The target is a histone deacetylase superfamily protein from Thermoproteus.

Target sequence: MGYDSGRGGLLNAVAYLAKRLGAAVVALDAHFPWGTWELHLRLGFPLLAIYSGAEGPQPGKLARRSDKVVAVPLPPGASDRSVEAALALAERLKRPLVLEVGLDLYRLEPLGHFFATTAAYHAAGRLIAGGGYVVLDCASAASIPALKALLAGADGGPNPLPEGRIEEGPAVRREVDRAIRKAVERIDKIK

Starting binder sequence: SKRDELLDLLEELYKLMEEGAPSDKIKKQMKKVSDLAREMIKSSDDKVVYLRFDENFNVTVVFKI

All structures and effects described here are predictions from a structural model, plausible but not verified by experiment.

The first mutant changes binder leucine 7 to aspartate, and predicted binding is greatly reduced. In the starting template, Leu7 sits in the first helix and rests against the target's Leu147, Lys148 and Leu151. The mutant has no reliable docked position, probably because a short, charged side chain is costly to bury against these leucines.

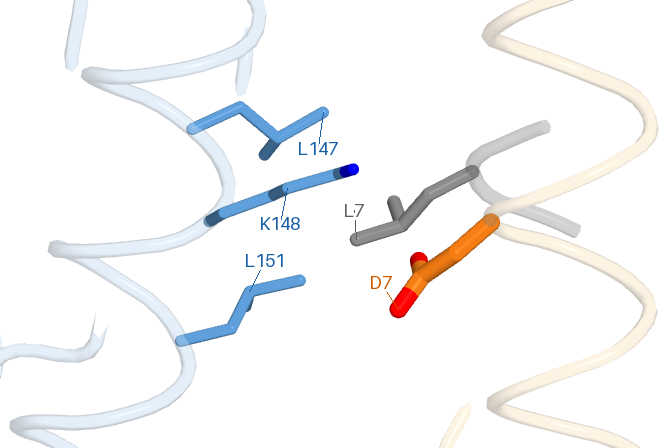
Leucine 7 to aspartate, with the old side chain in gray, the new one in orange, and target Leu147, Lys148 and Leu151 in blue. Here and below, any dashes link polar atoms that lie close in one sampled model; the discussion ignores those that don't recur across predictions.

Mutating tyrosine 14 to phenylalanine is predicted to improve binding. Both rings, further along the first helix, lie against the target's Ala139, Ser140, Ala141 and Ile144. The contacts do not explain the gain, though this mostly nonpolar patch may prefer a ring without a hydroxyl. This mutant becomes the template.

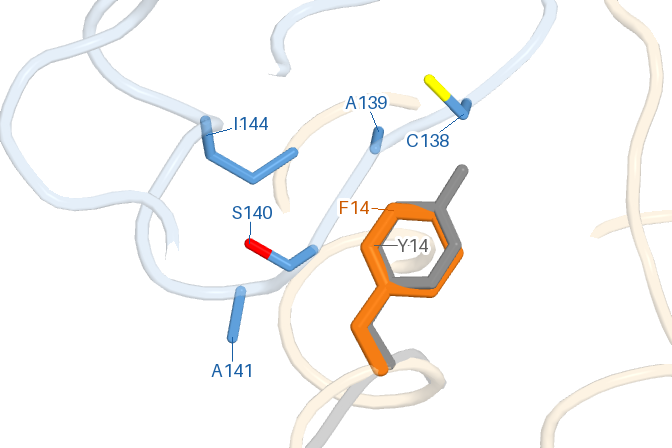
Tyrosine 14 to phenylalanine, beside target Ala139, Ser140, Ala141 and Ile144.

With glutamate 18 to serine, predicted affinity is lower. Glu18 hydrogen bonds to the backbone of target Ala141, while serine, probably too short, makes no lasting contact. Other contacts shift, and a new salt bridge from binder Glu11 to target Lys148 does not compensate. Glu18 stays.

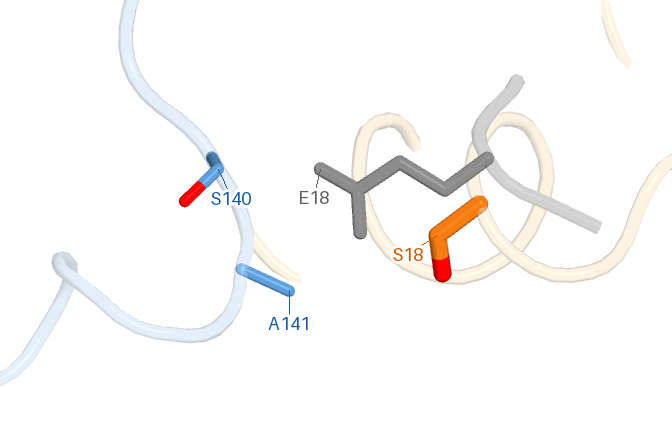
Glutamate 18 to serine, near target Ser140 and Ala141.

The next mutant combines valine 61 to lysine with isoleucine 65 to arginine, and is predicted to impair binding severely. Both positions lie on the binder's second strand, which pairs with a target strand: Val61 makes a backbone hydrogen bond to target Leu136, and Ile65 to target Gly132. Ile65 also nestles against the target's Ile128 and Ala154. No dependable complex emerges. Charge probably suits this nonpolar surface poorly, but either mutation could be responsible.

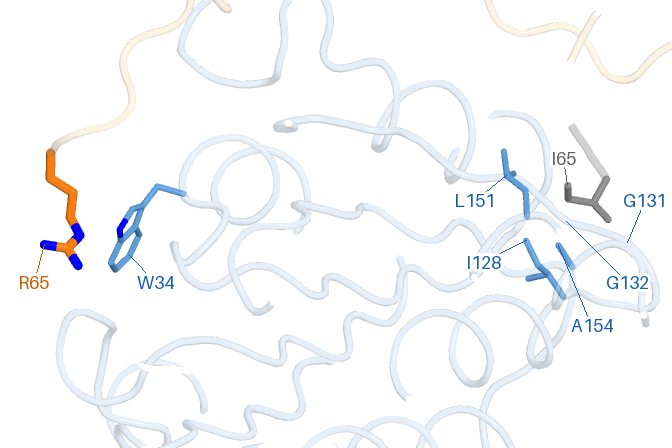
Isoleucine 65 to arginine, laid onto the template's pose near target Ile128, Gly132 and Ala154.

Glutamate 11 to tryptophan, arginine 52 to isoleucine, valine 59 to asparagine and valine 61 to tryptophan together give much lower predicted affinity. In the template, Glu11 leans on target Ala141 and Ile144, Arg52 grazes the target's N-terminus, Val59 grazes target Leu136 and Asp137, and Val61 takes part in strand pairing. The model cannot place this mutant with confidence. The tryptophans may crowd the interface, but the effects cannot be separated.

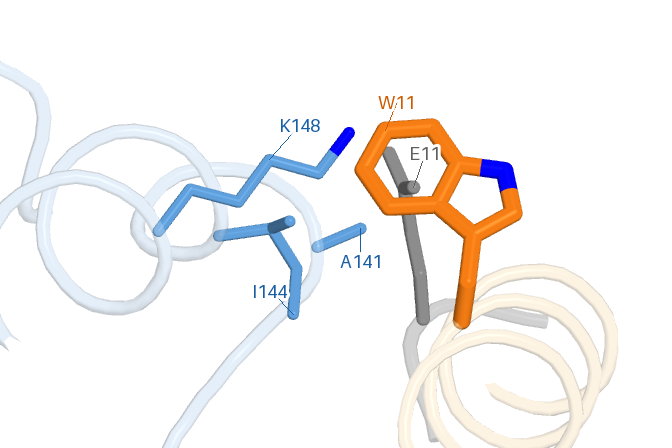
Glutamate 11 to tryptophan, near target Ala141, Ile144 and Lys148.

Arginine 52 to phenylalanine is predicted to be harmless. This first-strand position trades a faint contact with the target's Met1, Gly2 and Tyr3 for an equally faint one with its Gly9, so its chemistry seems to matter little. The template keeps arginine.

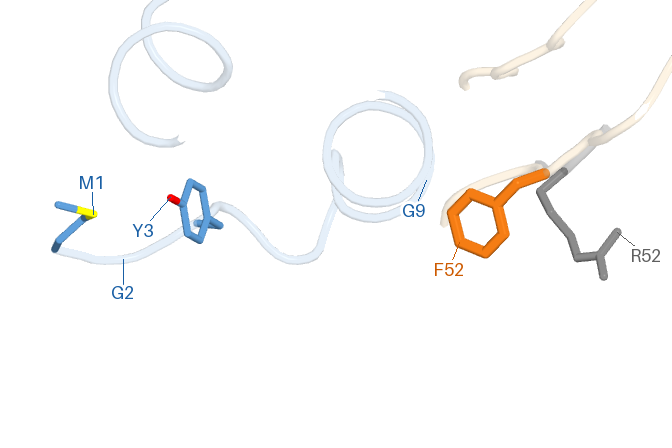
Arginine 52 to phenylalanine, with target Met1, Gly2, Tyr3 and Gly9.

Predicted binding is essentially unchanged by glutamate 39 to aspartate. Neither side chain, on the second helix, engages the target, and the charge is the same. The mutation is not retained.

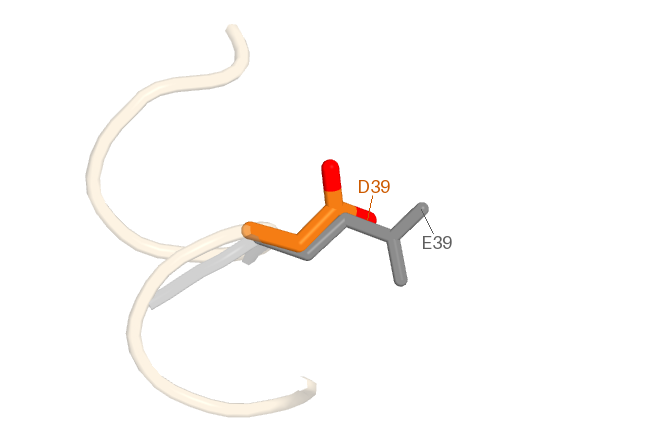
Glutamate 39 to aspartate, with no target residue close enough to show.

Lysine 64 to proline is predicted to be very harmful. Proline still touches target Tyr133 as lysine does, and binder Ile65 even gains contact with target Val134, so the contacts do not account for the loss. Proline has no backbone NH and a constrained geometry, which may destabilize the pairing strand.

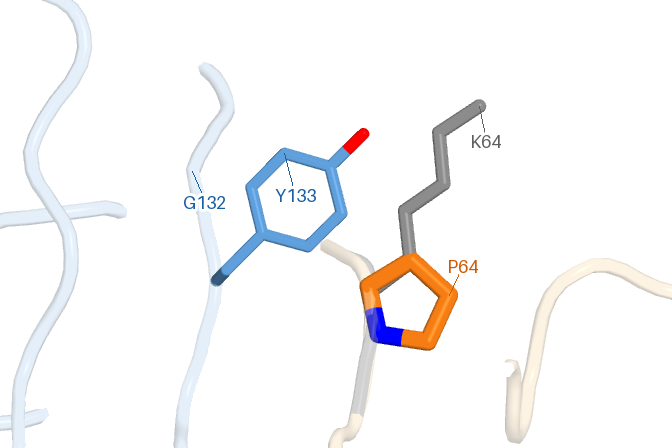
Lysine 64 to proline, next to target Gly132 and Tyr133.

Pairing leucine 7 to tyrosine with valine 59 to proline leaves predicted affinity about the same. Tyr7 covers target Leu147, Lys148 and Leu151 as leucine does, suggesting that the site accepts different large, uncharged side chains. Pro59, like valine, only brushes target Leu136 and Asp137. Binder Lys47 gains a salt bridge to target Asp155, while binder Asp8 loses one to target Lys148. The template stands.

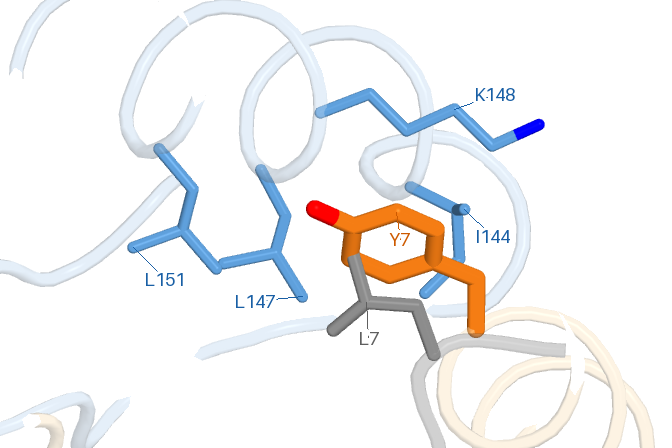
Leucine 7 to tyrosine, against target Leu147, Lys148 and Leu151.

Aspartate 8 to glutamate, made with valine 61 to isoleucine, is predicted to impair binding. Glu8 keeps the charge of Asp8 but not its salt bridge to target Lys148, whereas Ile61 preserves the backbone bond to target Leu136. The missing bridge is one possible cause, but the previous mutant loses it without net cost, so the extra bulk at 61 may matter too. Both are discarded.

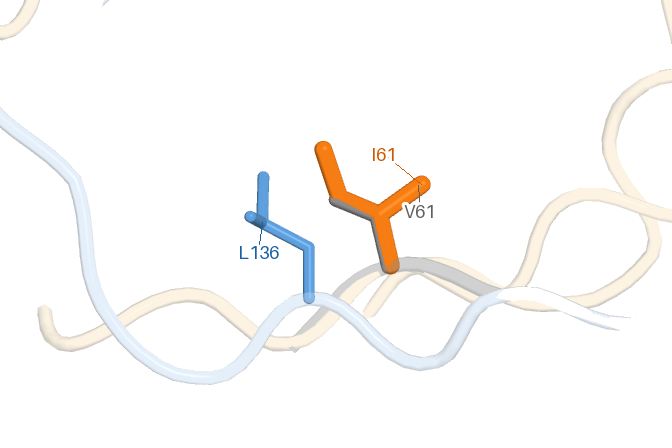
Valine 61 to isoleucine, beside target Leu136.

With glutamate 11 to glutamine and lysine 42 to glutamate, predicted binding is improved. Gln11 keeps the packing on target Ala141 and Ile144 and adds a hydrogen bond to the Ala141 backbone; unlike a carboxylate, its amide can act as a donor. Binder Phe63 also gains contact with target Leu147. Position 42, on the second helix, stays clear of the target. Gln11 is the likelier contributor, though it is not tested alone, and both mutations enter the template.

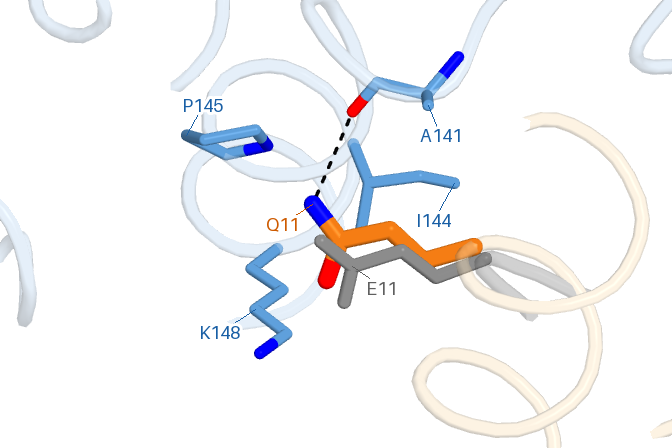
Glutamate 11 to glutamine, near target Ala141, Ile144 and Lys148.

Valine 33 to isoleucine plus arginine 38 to glutamine has no clear effect on predicted binding. These second-helix positions make no stable contact with the target before or after, and neither mutation is kept.

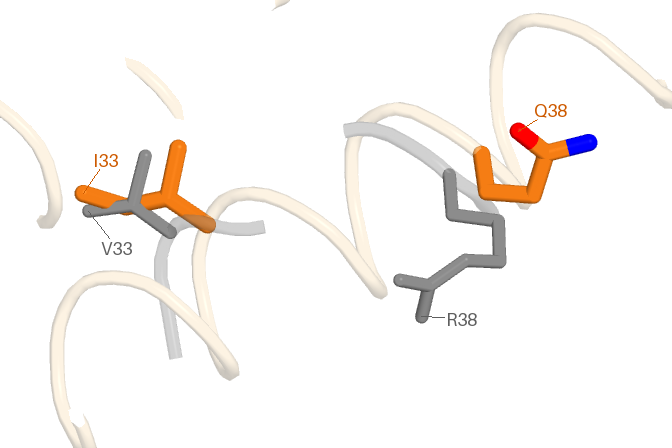
Valine 33 to isoleucine and arginine 38 to glutamine, with no target residue nearby.

Predicted affinity is lower for isoleucine 65 to leucine. The backbone bond to target Gly132 survives, as does packing on its Ile128 and Ala154, but the side chain leaves target Gly131 and Gly132 for Leu151. Binder Phe63 also loses contact with target Leu147. Since both side chains are hydrophobic and equal in size, isoleucine's branching probably fits better. Ile65 stays.

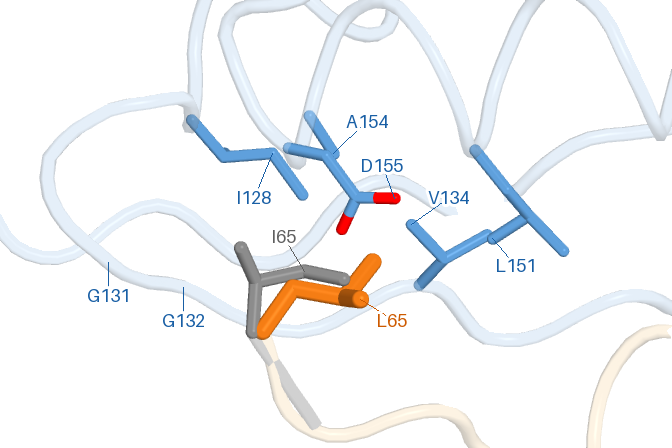
Isoleucine 65 to leucine, among target Ile128, Gly131, Gly132, Leu151 and Ala154.

A mutant carrying lysine 15 to arginine, leucine 51 to proline, arginine 52 to phenylalanine and valine 59 to tryptophan is predicted to improve binding. Where Val59 hardly reaches the target, Trp59 spreads over its Met1, Gly2, Leu136, Asp137, Cys138 and Ala139 and hydrogen bonds to the Met1 backbone. Position 15 still only skims target Ala141, and positions 51 and 52 hold no persistent contact. Elsewhere, binder Glu18 meets target Ser140, binder Asn58 meets target Tyr3, and binder Lys47 forms a salt bridge with target Asp155. The large indole is the most plausible source of the gain, although no mutant isolates it. All four mutations join the template.

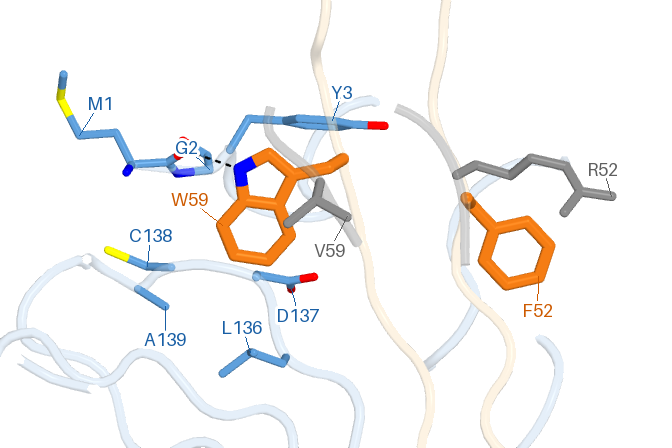
Valine 59 to tryptophan and arginine 52 to phenylalanine, with target Met1 to Tyr3 and Leu136 to Ala139.

Glutamine 11 to tyrosine is predicted to be harmless. The ring rests on target Ala141 and Ile144 but lacks glutamine's hydrogen bond, so that bond appears dispensable, at least when a ring supplies the packing. The template keeps Gln11.

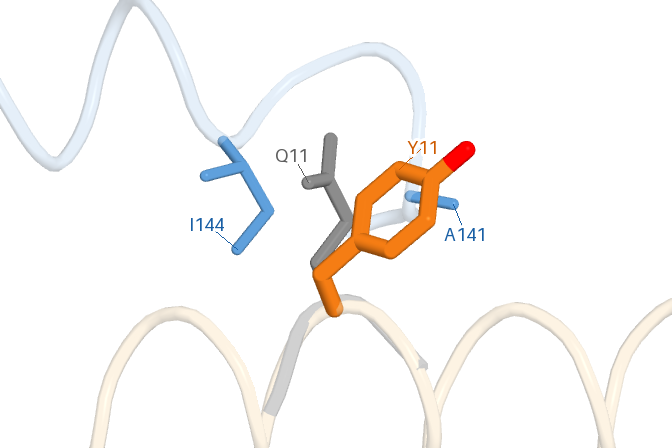
Glutamine 11 to tyrosine, against target Ala141 and Ile144.

For arginine 3 to glutamate, predicted binding is about unchanged. This first-helix residue still touches target Leu151, but its salt bridge to target Asp155 gives way to a close pair of like charges. Meanwhile binder Asp4 replaces Asp8 as the partner of target Lys148, and binder Lys47 gains contact with target Leu151. Such rearrangements may absorb the charge reversal. Arg3 stays.

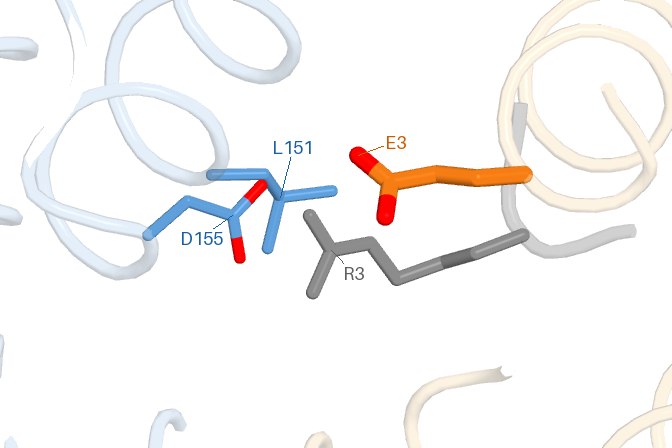
Arginine 3 to glutamate, near target Leu151 and Asp155.

Lysine 47 to glycine makes little difference to predicted affinity. This loop position loses its salt bridge to target Asp155, and binder Asn58, Trp59 and Ile65 shed some packing. The bridge apparently adds little, perhaps because water competes for both charges. The template is not changed.

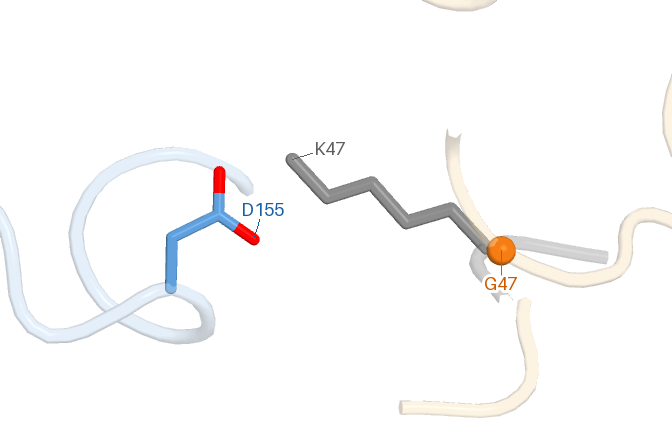
Lysine 47 to glycine, near target Asp155.

Glutamine 11 to valine with asparagine 58 to isoleucine greatly reduces predicted binding. In the template, Gln11 engages target Ala141 and Ile144, and Asn58 touches target Tyr3; the mutant has no trustworthy placement. Valine may be too short and is a poor helix former, while isoleucine may strain the start of the second strand. Either could be the cause, and neither is kept.

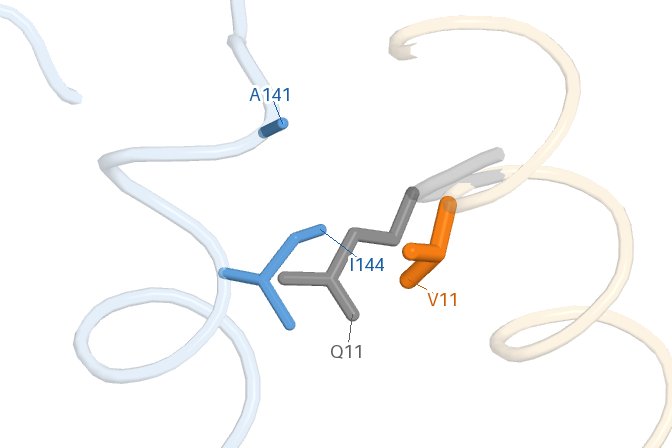
Glutamine 11 to valine, near target Ala141 and Ile144.

The best design overall carries Gln11, Phe14, Arg15, Glu42, Pro51, Phe52 and Trp59. Its predicted binding is greatly improved over the start, and its interface is modelled with confidence.

Final binder sequence: SKRDELLDLLQELFRLMEEGAPSDKIKKQMKKVSDLAREMIESSDDKVVYPFFDENFNWTVVFKI

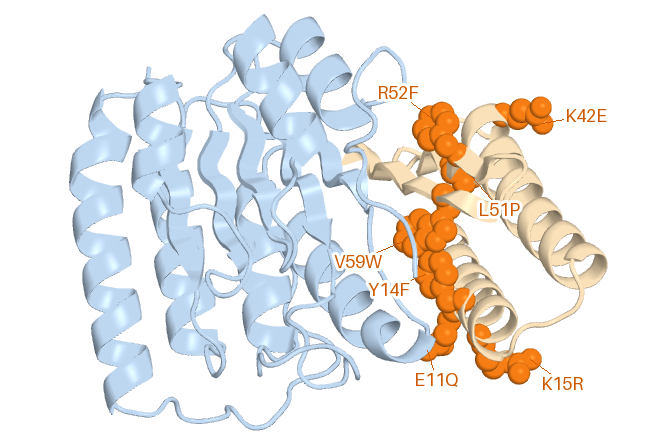
The final complex, with the target in pale blue, the binder in pale orange, and side chains that differ from the start as orange spheres.

The predictions favor a binder that lays a helix along the target's surface from Ala139 to Leu151 and pairs a strand with its Gly132 to Leu136. On the binder's helix, they favor a large uncharged residue at 7, phenylalanine at 14, glutamine or tyrosine at 11, and glutamate at 18 to reach the target backbone. On its strand, they favor isoleucine at 65 and probably tryptophan at 59, with Val61 retained and Phe63, never mutated, resting on the target's nonpolar residues. Individual salt bridges to target Asp155 seem optional, and the tested second-helix positions appear tolerant. The predictions argue against aspartate at binder position 7, serine at 18, proline at 64 and leucine at 65, and less certainly, since these are seen only in combination, against charge at 61 or 65, added bulk at 61, and valine at 11 together with isoleucine at 58.